A nanobody against a helical face of a hemerythrin-like protein

Helices display greasy and polar side chains close together, so a partner must cover the first kind without stranding the second away from water. That was the problem posed by a hemerythrin-like domain-containing protein from Nocardioides, whose largely helical site mixed methionine, leucine and isoleucine with glutamines and arginines. The binder was a nanobody. All structures here were computed, and each change in binding was a model's estimate of interface quality, with nothing measured.

Target sequence: MTGPLPTWDESARPTTTTYDDADPGAVARGDHLRQIHDMYRQGLDQVAAALDTAVAARDDEAASATALGEARSGIHALGAPVRTAGSWCGQLCRAVEQHHRIEDAVLYPALRAADDGLAAVLDRLGEEHDVVHALLGRLDDALVVVAREPGDPAHLDALVKVYGHFRTLLESHFRYEESQIGTALGVHHVMV

Starting nanobody: QVQLQESGGGLVQAGGSLRLSCAASRSIDDFVTINWYRQPPGMQRELVATINGFGFRLYADSVKGRFTISRDRARNTVYLQMNSLKPEDTGVYYCNAVEINLDKKRLNQYWGQGTQVTVSS

This is the structural model for those sequences.
């Protein structure tokens, strides 16, 4: 039995209003964080679209094979969309992990040194990185299972479920980070 | 030490195209991001496009749909294809590469010398 997917309680997030009235220049400099996250949002959308295509191809071929009593050519074609989705998902996962390692090792310590009042927010952001890291492990496990047994349609469904949860949490994490530290990065000229 | 060499700038009529190149003296896989910035006359430098080590791309709103960033790992080169050029695209275009040193907890930035792009009406 696989345990429940890692998650967090968003109602427990600390917040700050310290930077609500920062000057427009600082706000503009801090917008760079959102720009970086938009790169990952594009990757998330690409993987989602590739998974949708893989599911549609599987469902379409299963229906056609059942009607005609054939399974072989449709399953082979399904393999290509699944491989494409898996390749994009793997690239995205490595990119997200690197992004969070840079934040944990460089960005957050610099910002904390500039404003210790952000300590609670930065600690929570780091905790959310741990949950995302655990989800990346669950995604990798699901990808391995799909690769080993590409003919079992349940494995693709499991991958889609894990990916959907990961995408939801990562997007929520990006919004929280942008809202709480984006402007602070601009105020303190912290490099992104 | 990293050297970035831009090329491909020049004078072009509005509606035209240019392709900028940024050749790196080291493997471009060493960098977290490689970026194109531009500095319009009398203005601050602004981000135009980004590509990260995994191939994900970002564009400024003003250039979306017209500009494309790409890379050739074998040649350690990043490109900016600029189509449907407008006079407001005029400026000096800079290549920028960002490297992380996790052991020293530092980001290092490297800049090219810039290449002039002039779009006449």
């Amino acid at each position: 039995m696989t345990g429940p997917l890692p998650t967090w309680d968003e109602s427990a997030r600390p917040t700050t209003t310290t930077y609500d009235d920062a000057d427009p220049g600082a706000v503009a400099r801090g917008d760079h964080l959102r720009q970086i996250h938009d790169m990952y949002r594009q990757g998330l959308d690409q993987v989602a679209a590739a998974l949708d295509t893989a599911v549609a191809a599987r469902d379409d071929e299963a229906a056609s094979a059942t009607a005609l009593g054939e399974a072989r050519s449709g399953i082979h074609a399904l393999g290509a969309p699944v491989r494409t989705a898996g390749s994009w998902c793997g690239q995205l996962c490595r990119a997200v992990e690197q992004h969070h390692r840079i934040e944990d090792a460089v960005l957050y310590p610099a910002l904390r040194a500039a404003d210790d009042g952000l300590a609670a927010v930065l600690d929570r952001l780091g905790e959310e990185h741990d949950v995302v890291h655990a989800l990346l492990g669950r995604l990798d496990d699901a990808l391995v299972v799909v690769a080993r047994e590409p003919g079992d349609p349940a494995h693709l469904d499991a991958l889609v479920k894990v990916y959907g949860h990961f995408r939801t949490l990562l997007e929520s994490h990006f919004r929280y980070e942008e809202s709480q530290i984006g402007t602070a990065l601009g105020v303190h000229h912290v490099m992104v | 030490q990293v050297q970035l060499q831009e090329s491909g700038g020049g004078l072009v009529q509005a509606g035209g195209s240019l392709r900028l190149s940024c050749a790196a003296s080291r493997s471009i896989d060493d960098f977290v991001t490689i970026n194109w910035y531009r500095q319009p006359p009398g203005m601050q430098r602004e981000l135009v496009a980004t590509i990260n080590g995994f191939g994900f791309r970002l564009y400024a709103d003003s250039v979306k749909g017209r500009f494309t960033i790409s890379r050739d790992r074998a040649r350690n080169t990043v490109y900016l294809q600029m189509n449907s050029l407008k006079p407001e695209d005029t400026g000096v275009y800079y290549c920028n590469a960002v490297e992380i040193n996790l052991d020293k907890k530092r980001l290092n930035q490297y800049w090219g010398q810039g290449t002039q792009v002039t779009v006449s009406s």

Residues were numbered sequentially along each chain, not by an antibody scheme. At the outset, the binder's CDR2 loop laid Phe54, Phe56 and Leu58 across the target's Met39, Ala95 and their neighbors. Val32 in CDR1 and Ile100 in CDR3 met target Ile102. Each candidate carried one or more swaps in the binder and was compared with the parent, the best design up to that point.

Candidate 1. With p.Arg57Lys, predicted affinity was essentially unchanged. Arginine at this CDR2 position only grazed target Met39 and Gln42, and lysine did the same. One long, positive side chain had replaced another, and the parent was kept.

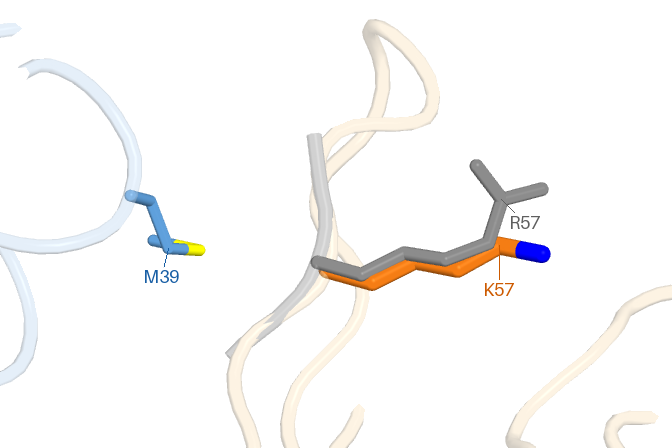
The p.Arg57Lys swap near target Met39, with the old side chain in gray, the new one in orange and target residues in blue. In every panel, a dashed line is a polar contact in that particular model; the discussion ignores those that don't recur across predictions.

Candidate 2. With p.Arg57Thr, predicted affinity rose. Threonine brushed target Met39 and Gln42 as lightly as arginine had, so the contacts did not explain the gain. A short, neutral, beta-branched residue may have steadied the binder's backbone better than either flexible cation. This became the parent.

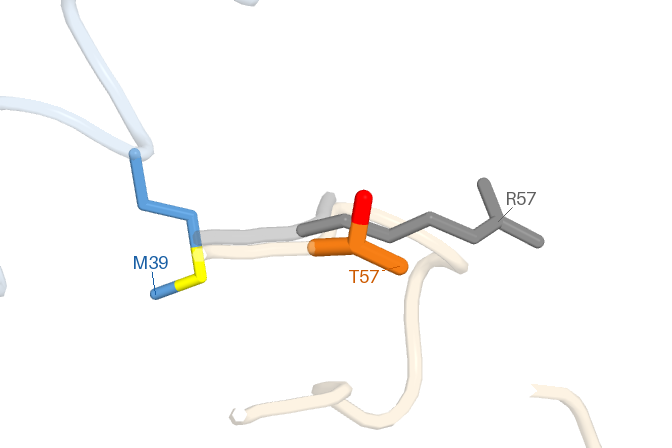
The p.Arg57Thr swap near target Met39.

Candidate 3. The pair p.Thr50Ile + p.Phe56Tyr was predicted to impair binding severely, and the complex could not be modelled reliably. In the parent's CDR2, Thr50 skimmed target Met39, while Phe56 lay against Met39, Gly43, Gln91, Leu92 and Ala95. Extra bulk at 50 or a hydroxyl in the largely nonpolar surroundings of 56 could have been responsible.

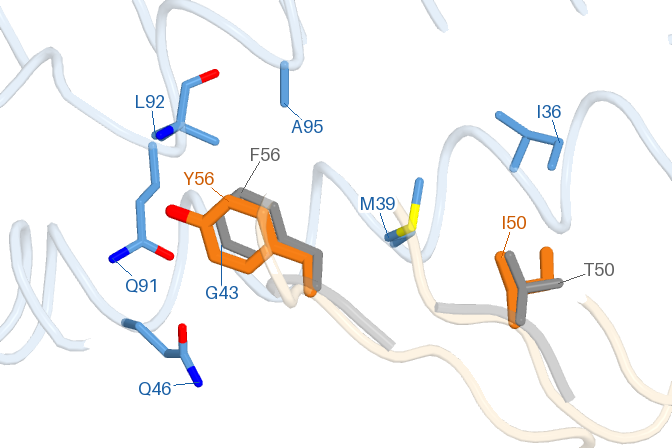
The p.Thr50Ile + p.Phe56Tyr swaps with target Ile36, Met39, Gly43, Gln46, Gln91, Leu92 and Ala95.

Candidate 4. Predicted affinity fell sharply with p.Val32Ser, which left the binder's placement uncertain. Valine in CDR1 had rested against target Ile102, one branched hydrocarbon on another. Serine, smaller and polar, was probably a poor cover for that greasy surface.

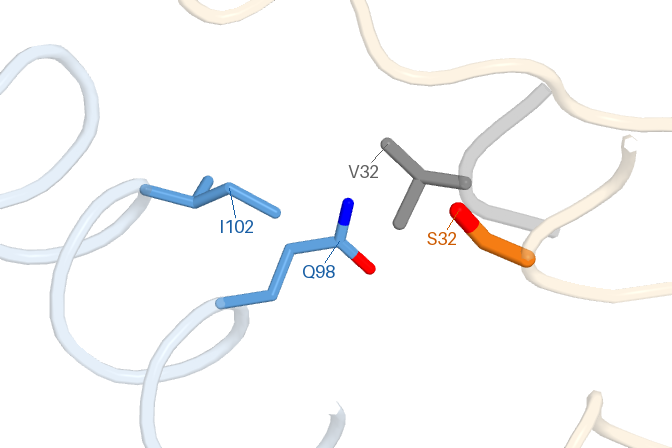
The p.Val32Ser swap with target Gln98 and Ile102.

Candidate 5. The swap p.Leu58Lys was predicted to impair binding greatly, and no dependable arrangement of the chains emerged. Leucine in CDR2 had lain against target Gln35 and Met39. Lysine would have brought a charge beside the methionine, and the cost of drawing that charge out of water was a plausible cause.

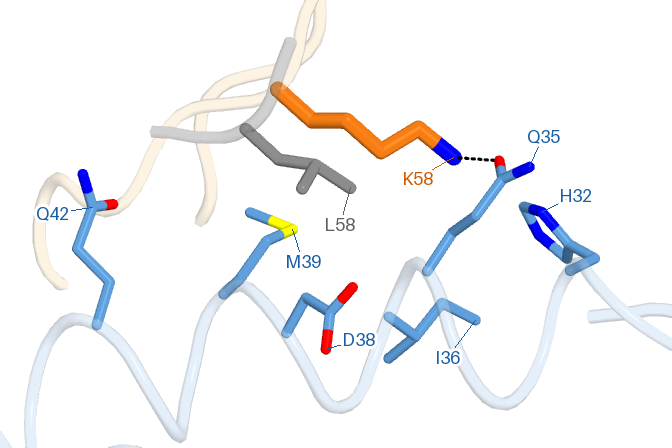
The p.Leu58Lys swap with target His32, Gln35, Ile36, Asp38, Met39 and Gln42.

Candidate 6. For p.Asn52Thr, predicted affinity fell steeply, with no trustworthy model of the complex. Asparagine had made only glancing contact with target Met39, Tyr40 and Ala95, too little to account for such a loss. Its amide may have helped shape the CDR2 turn bearing Phe54 and Phe56 in a way threonine could not.

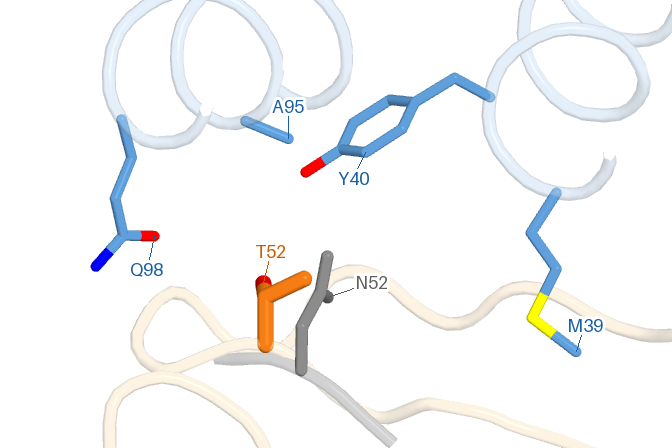
The p.Asn52Thr swap with target Met39, Tyr40, Ala95 and Gln98.

Candidate 7. Together, p.Thr57Ser + p.Leu102Asn were predicted to impair binding badly, and the docking became unreliable. Thr57 had only skirted target Met39 and Gln42, and the binder's Leu102, in CDR3, had no consistent partner. Both swaps removed nonpolar carbon, but the contacts neither explained the loss nor showed which mattered.

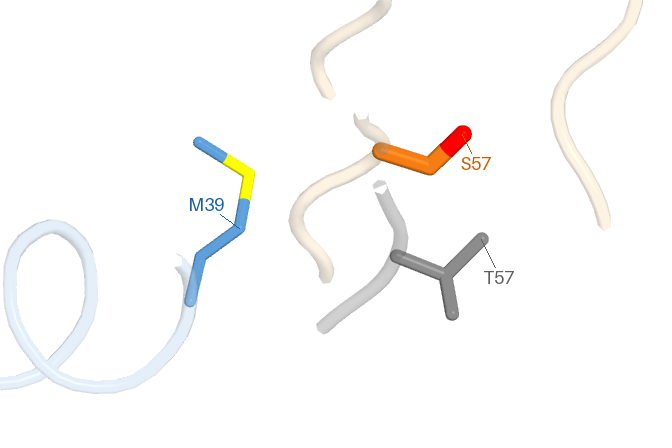
The p.Thr57Ser swap near target Met39.

Candidate 8. A large fall in predicted affinity followed p.Phe54Ile, and the binder no longer had a well-defined position. The CDR2 phenylalanine had spread over target Arg94, Ala95 and Gln98. Isoleucine was also hydrophobic, which suggested that this stretch of helix needed the reach and flat face of a ring.

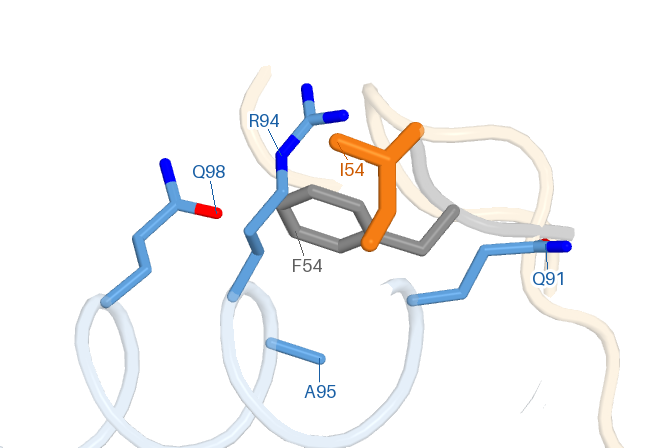
The p.Phe54Ile swap with target Gln91, Arg94, Ala95 and Gln98.

Candidate 9. On its own, p.Thr50Leu was predicted to impair binding severely, again without a credible complex. Threonine had just reached target Met39, and a larger hydrocarbon might have crowded the methionine or the binder's own residues. This made Ile50 a suspect in candidate 3, though it did not clear Tyr56.

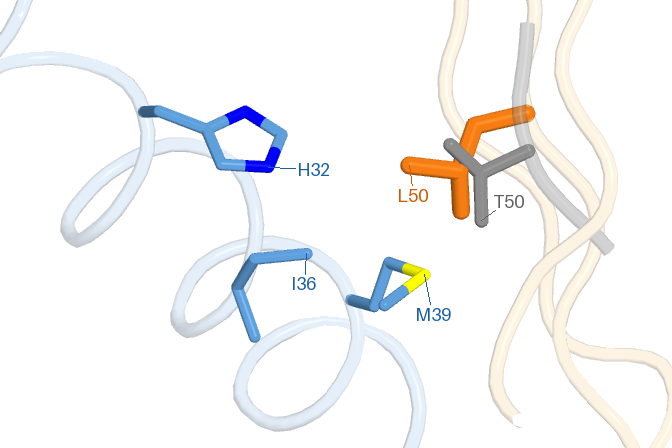
The p.Thr50Leu swap with target His32, Ile36 and Met39.

Candidate 10. The CDR3 swap p.Ile100Phe was predicted to improve binding. In the parent, isoleucine leaned on target Ile102; phenylalanine kept that contact and extended to Ala105 and Val106. The broader side chain probably shielded more of this nonpolar patch from water. The candidate became the parent, with Thr57 carried along.

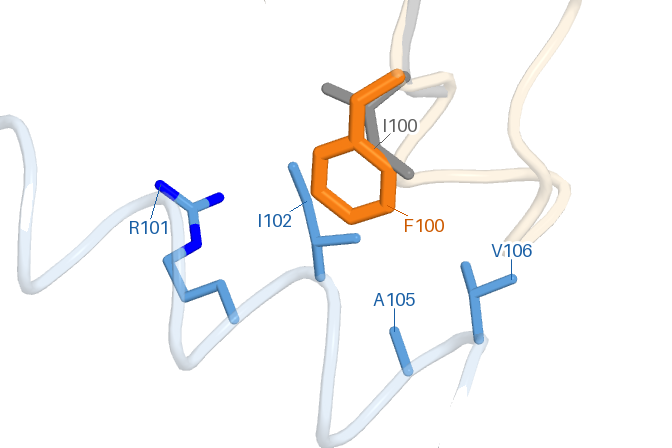
The p.Ile100Phe swap with target Arg101, Ile102, Ala105 and Val106.

Candidate 11. With p.Leu58Gly + p.Gln109His, predicted affinity rose. Glycine kept only a trace of leucine's contact with target Gln35 and Met39, while histidine in CDR3 sat against target Met191 as glutamine had. The gains lay in the binder's framework: Gln44 formed a hydrogen bond to target Arg29, and Leu47 settled against His32 and Gln35. Glycine may have let the framework approach without adding a charge as lysine had, but neither swap was tested alone. Both passed into the new parent.

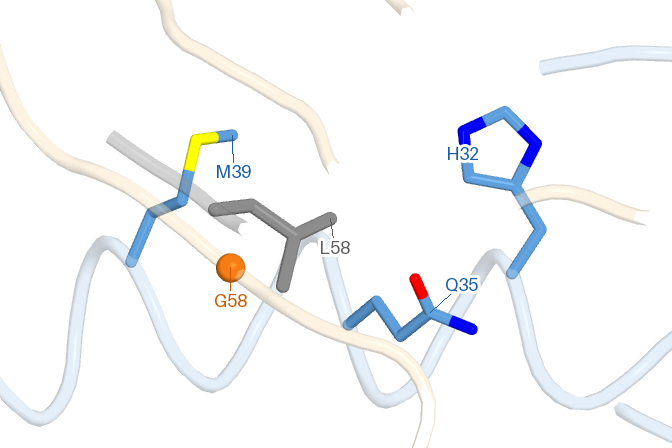
The p.Leu58Gly swap with target His32, Gln35 and Met39.

Candidate 12. Predicted affinity held about level with p.Asp103Glu. Neither acid at this CDR3 position made lasting contact with the target. Lengthening the side chain by a methylene kept its charge and found no partner, so the parent stood.

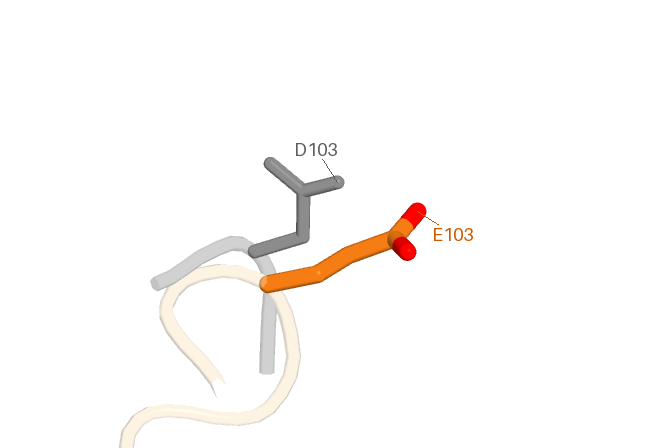
The p.Asp103Glu swap, with no target residue close enough to be drawn.

Candidate 13. The swap p.Gly53Glu made little difference to predicted affinity. Glycine in CDR2 had no regular target contact, whereas glutamate brushed Gln98. Meanwhile the binder's Phe54 lost its contact with target Gln91. The loop apparently had room for a side chain here but drew no net benefit, and the parent was retained.

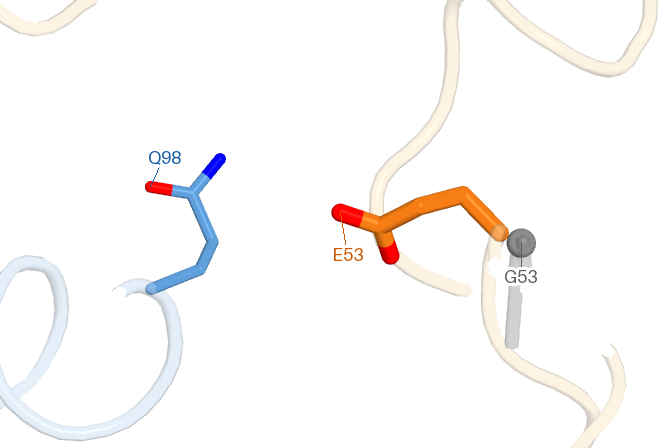
The p.Gly53Glu swap near target Gln98.

Candidate 14. Combining p.Thr33Asp + p.Leu102Glu left predicted affinity about where it was. Aspartate in CDR1 grazed target Ile36 and Met39, as threonine had. Glutamate at binder position 102, where leucine had no steady partner, formed a salt bridge with target Arg101. Exposed ion pairs often yield little because water competes for both charges, although a cost from Asp33 could also have masked a gain. Neither swap was kept.

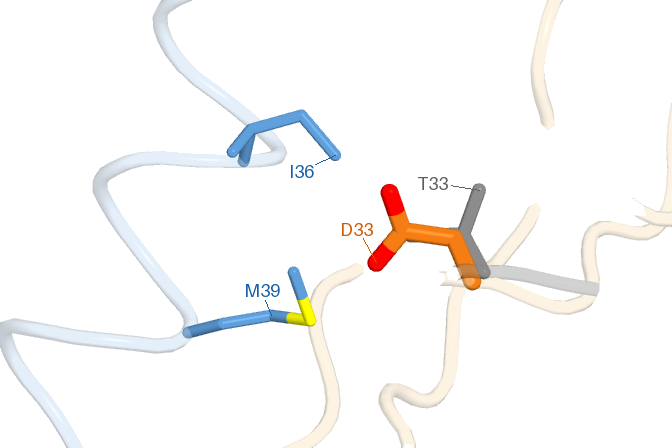
The p.Thr33Asp swap with target Ile36 and Met39.

Candidate 15. With p.Asn52Arg + p.Phe54Leu, predicted affinity fell sharply and the binding mode was left unresolved. In this parent, Asn52 pressed against target Met39, and Phe54 covered Gln91, Arg94 and Ala95. The pair put a long cation by the methionine and removed the ring. Either might have sufficed, since both positions had already proved sensitive.

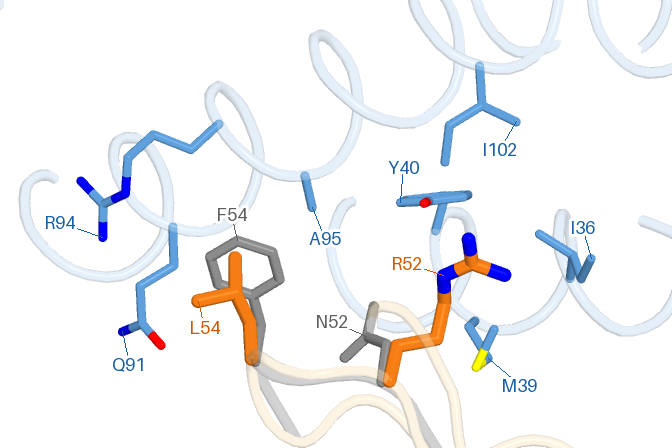
The p.Asn52Arg + p.Phe54Leu swaps with target Ile36, Met39, Tyr40, Gln91, Arg94, Ala95 and Ile102.

Candidate 16. The swap p.Asn52Tyr was predicted to impair binding. Tyrosine kept asparagine's contact with target Met39 and added Tyr40 and Ala95, while the binder's framework Tyr37 came to rest against target His32. Wider contact thus did not explain the outcome. As with threonine and arginine, losing the compact amide may have disturbed CDR2.

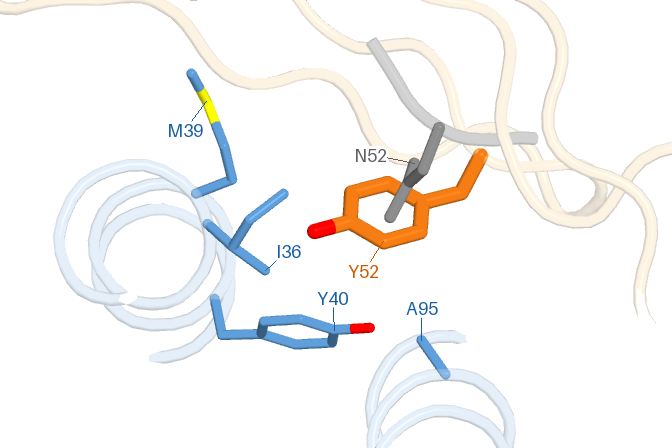
The p.Asn52Tyr swap with target Ile36, Met39, Tyr40 and Ala95.

Candidate 17. Predicted affinity scarcely moved with p.Thr33Asn + p.Gly53Thr. Asparagine preserved threonine's faint contact with target Ile36 and Met39, and position 53 remained without a stable partner. Both sites seemed peripheral enough to accept small polar residues, and the parent stayed in place.

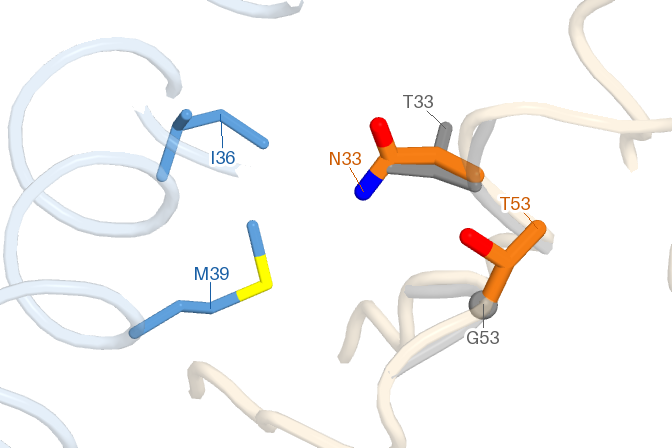
The p.Thr33Asn + p.Gly53Thr swaps with target Ile36 and Met39.

Candidate 18. For p.Phe56Leu, predicted affinity remained much the same. Phenylalanine had touched target Met39, Gly43, Trp88, Leu92 and Ala95, whereas leucine lay against Met39 and Tyr40. Nonpolar cover of the methionine seemed to matter more here than the ring itself. The parent was unchanged.

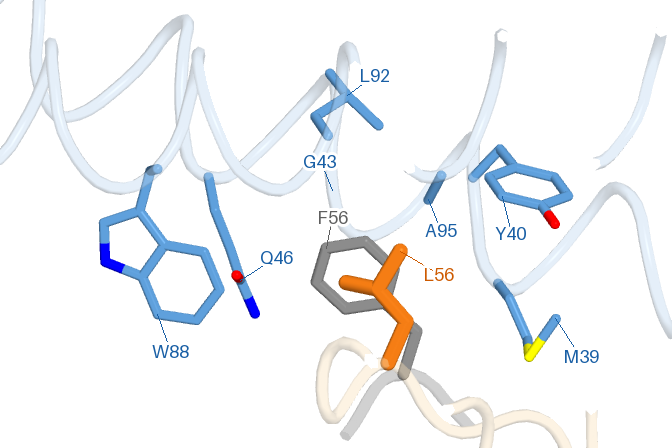
The p.Phe56Leu swap with target Met39, Tyr40, Gly43, Gln46, Trp88, Leu92 and Ala95.

The best design overall was candidate 11, carrying p.Arg57Thr + p.Leu58Gly + p.Ile100Phe + p.Gln109His. Its predicted affinity was far above that of the starting nanobody, and its interface was modelled with confidence.

Final nanobody: QVQLQESGGGLVQAGGSLRLSCAASRSIDDFVTINWYRQPPGMQRELVATINGFGFTGYADSVKGRFTISRDRARNTVYLQMNSLKPEDTGVYYCNAVEFNLDKKRLNHYWGQGTQVTVSS

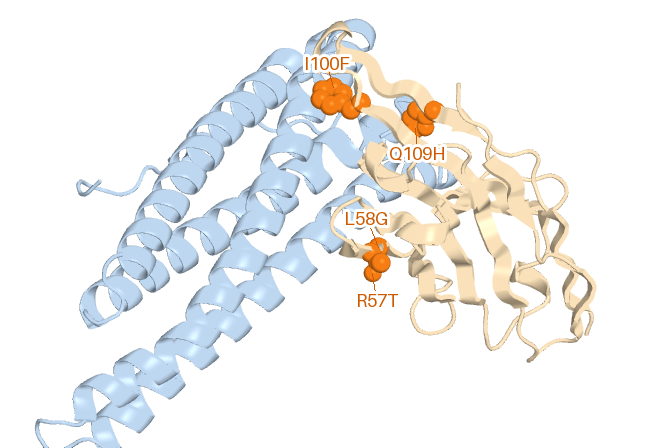
The whole final complex, with the target in pale blue, the binder in pale orange and side chains that differ from the start as orange spheres.

The predictions favored a binder that covered two largely nonpolar regions. Around target Met39 and Ala95, this meant an aromatic ring at binder position 54, phenylalanine or leucine at 56, and the compact polar residues Thr50 and Asn52. Around target Ile102, Ala105 and Val106, it meant hydrophobic Val32 and a broad Phe100, with Leu107 alongside. Threonine was preferred to a long cation at 57, and Gly58 and His109 were favored as a pair, the histidine joining Trp111 against target Met191.

The framework supplied much of the polar contact in the final model. Binder Tyr37, Gln44 and the Ala60 backbone formed hydrogen bonds with target His32, Arg29 and Gln35, respectively, while Asp61 and Lys64 paired with target Arg34 and Asp38. These framework positions were never varied, so their individual worth remained unknown.

The predictions argued against serine at 32, larger hydrocarbons at 50, replacing Asn52, an aliphatic residue at 54 and lysine at 58. The swaps tried at 33, 53 and 103 offered little either way. Added contacts alone were an unreliable guide, and the clearest predicted gain from a new contact came from extending a hydrophobic side chain over hydrophobic target surface.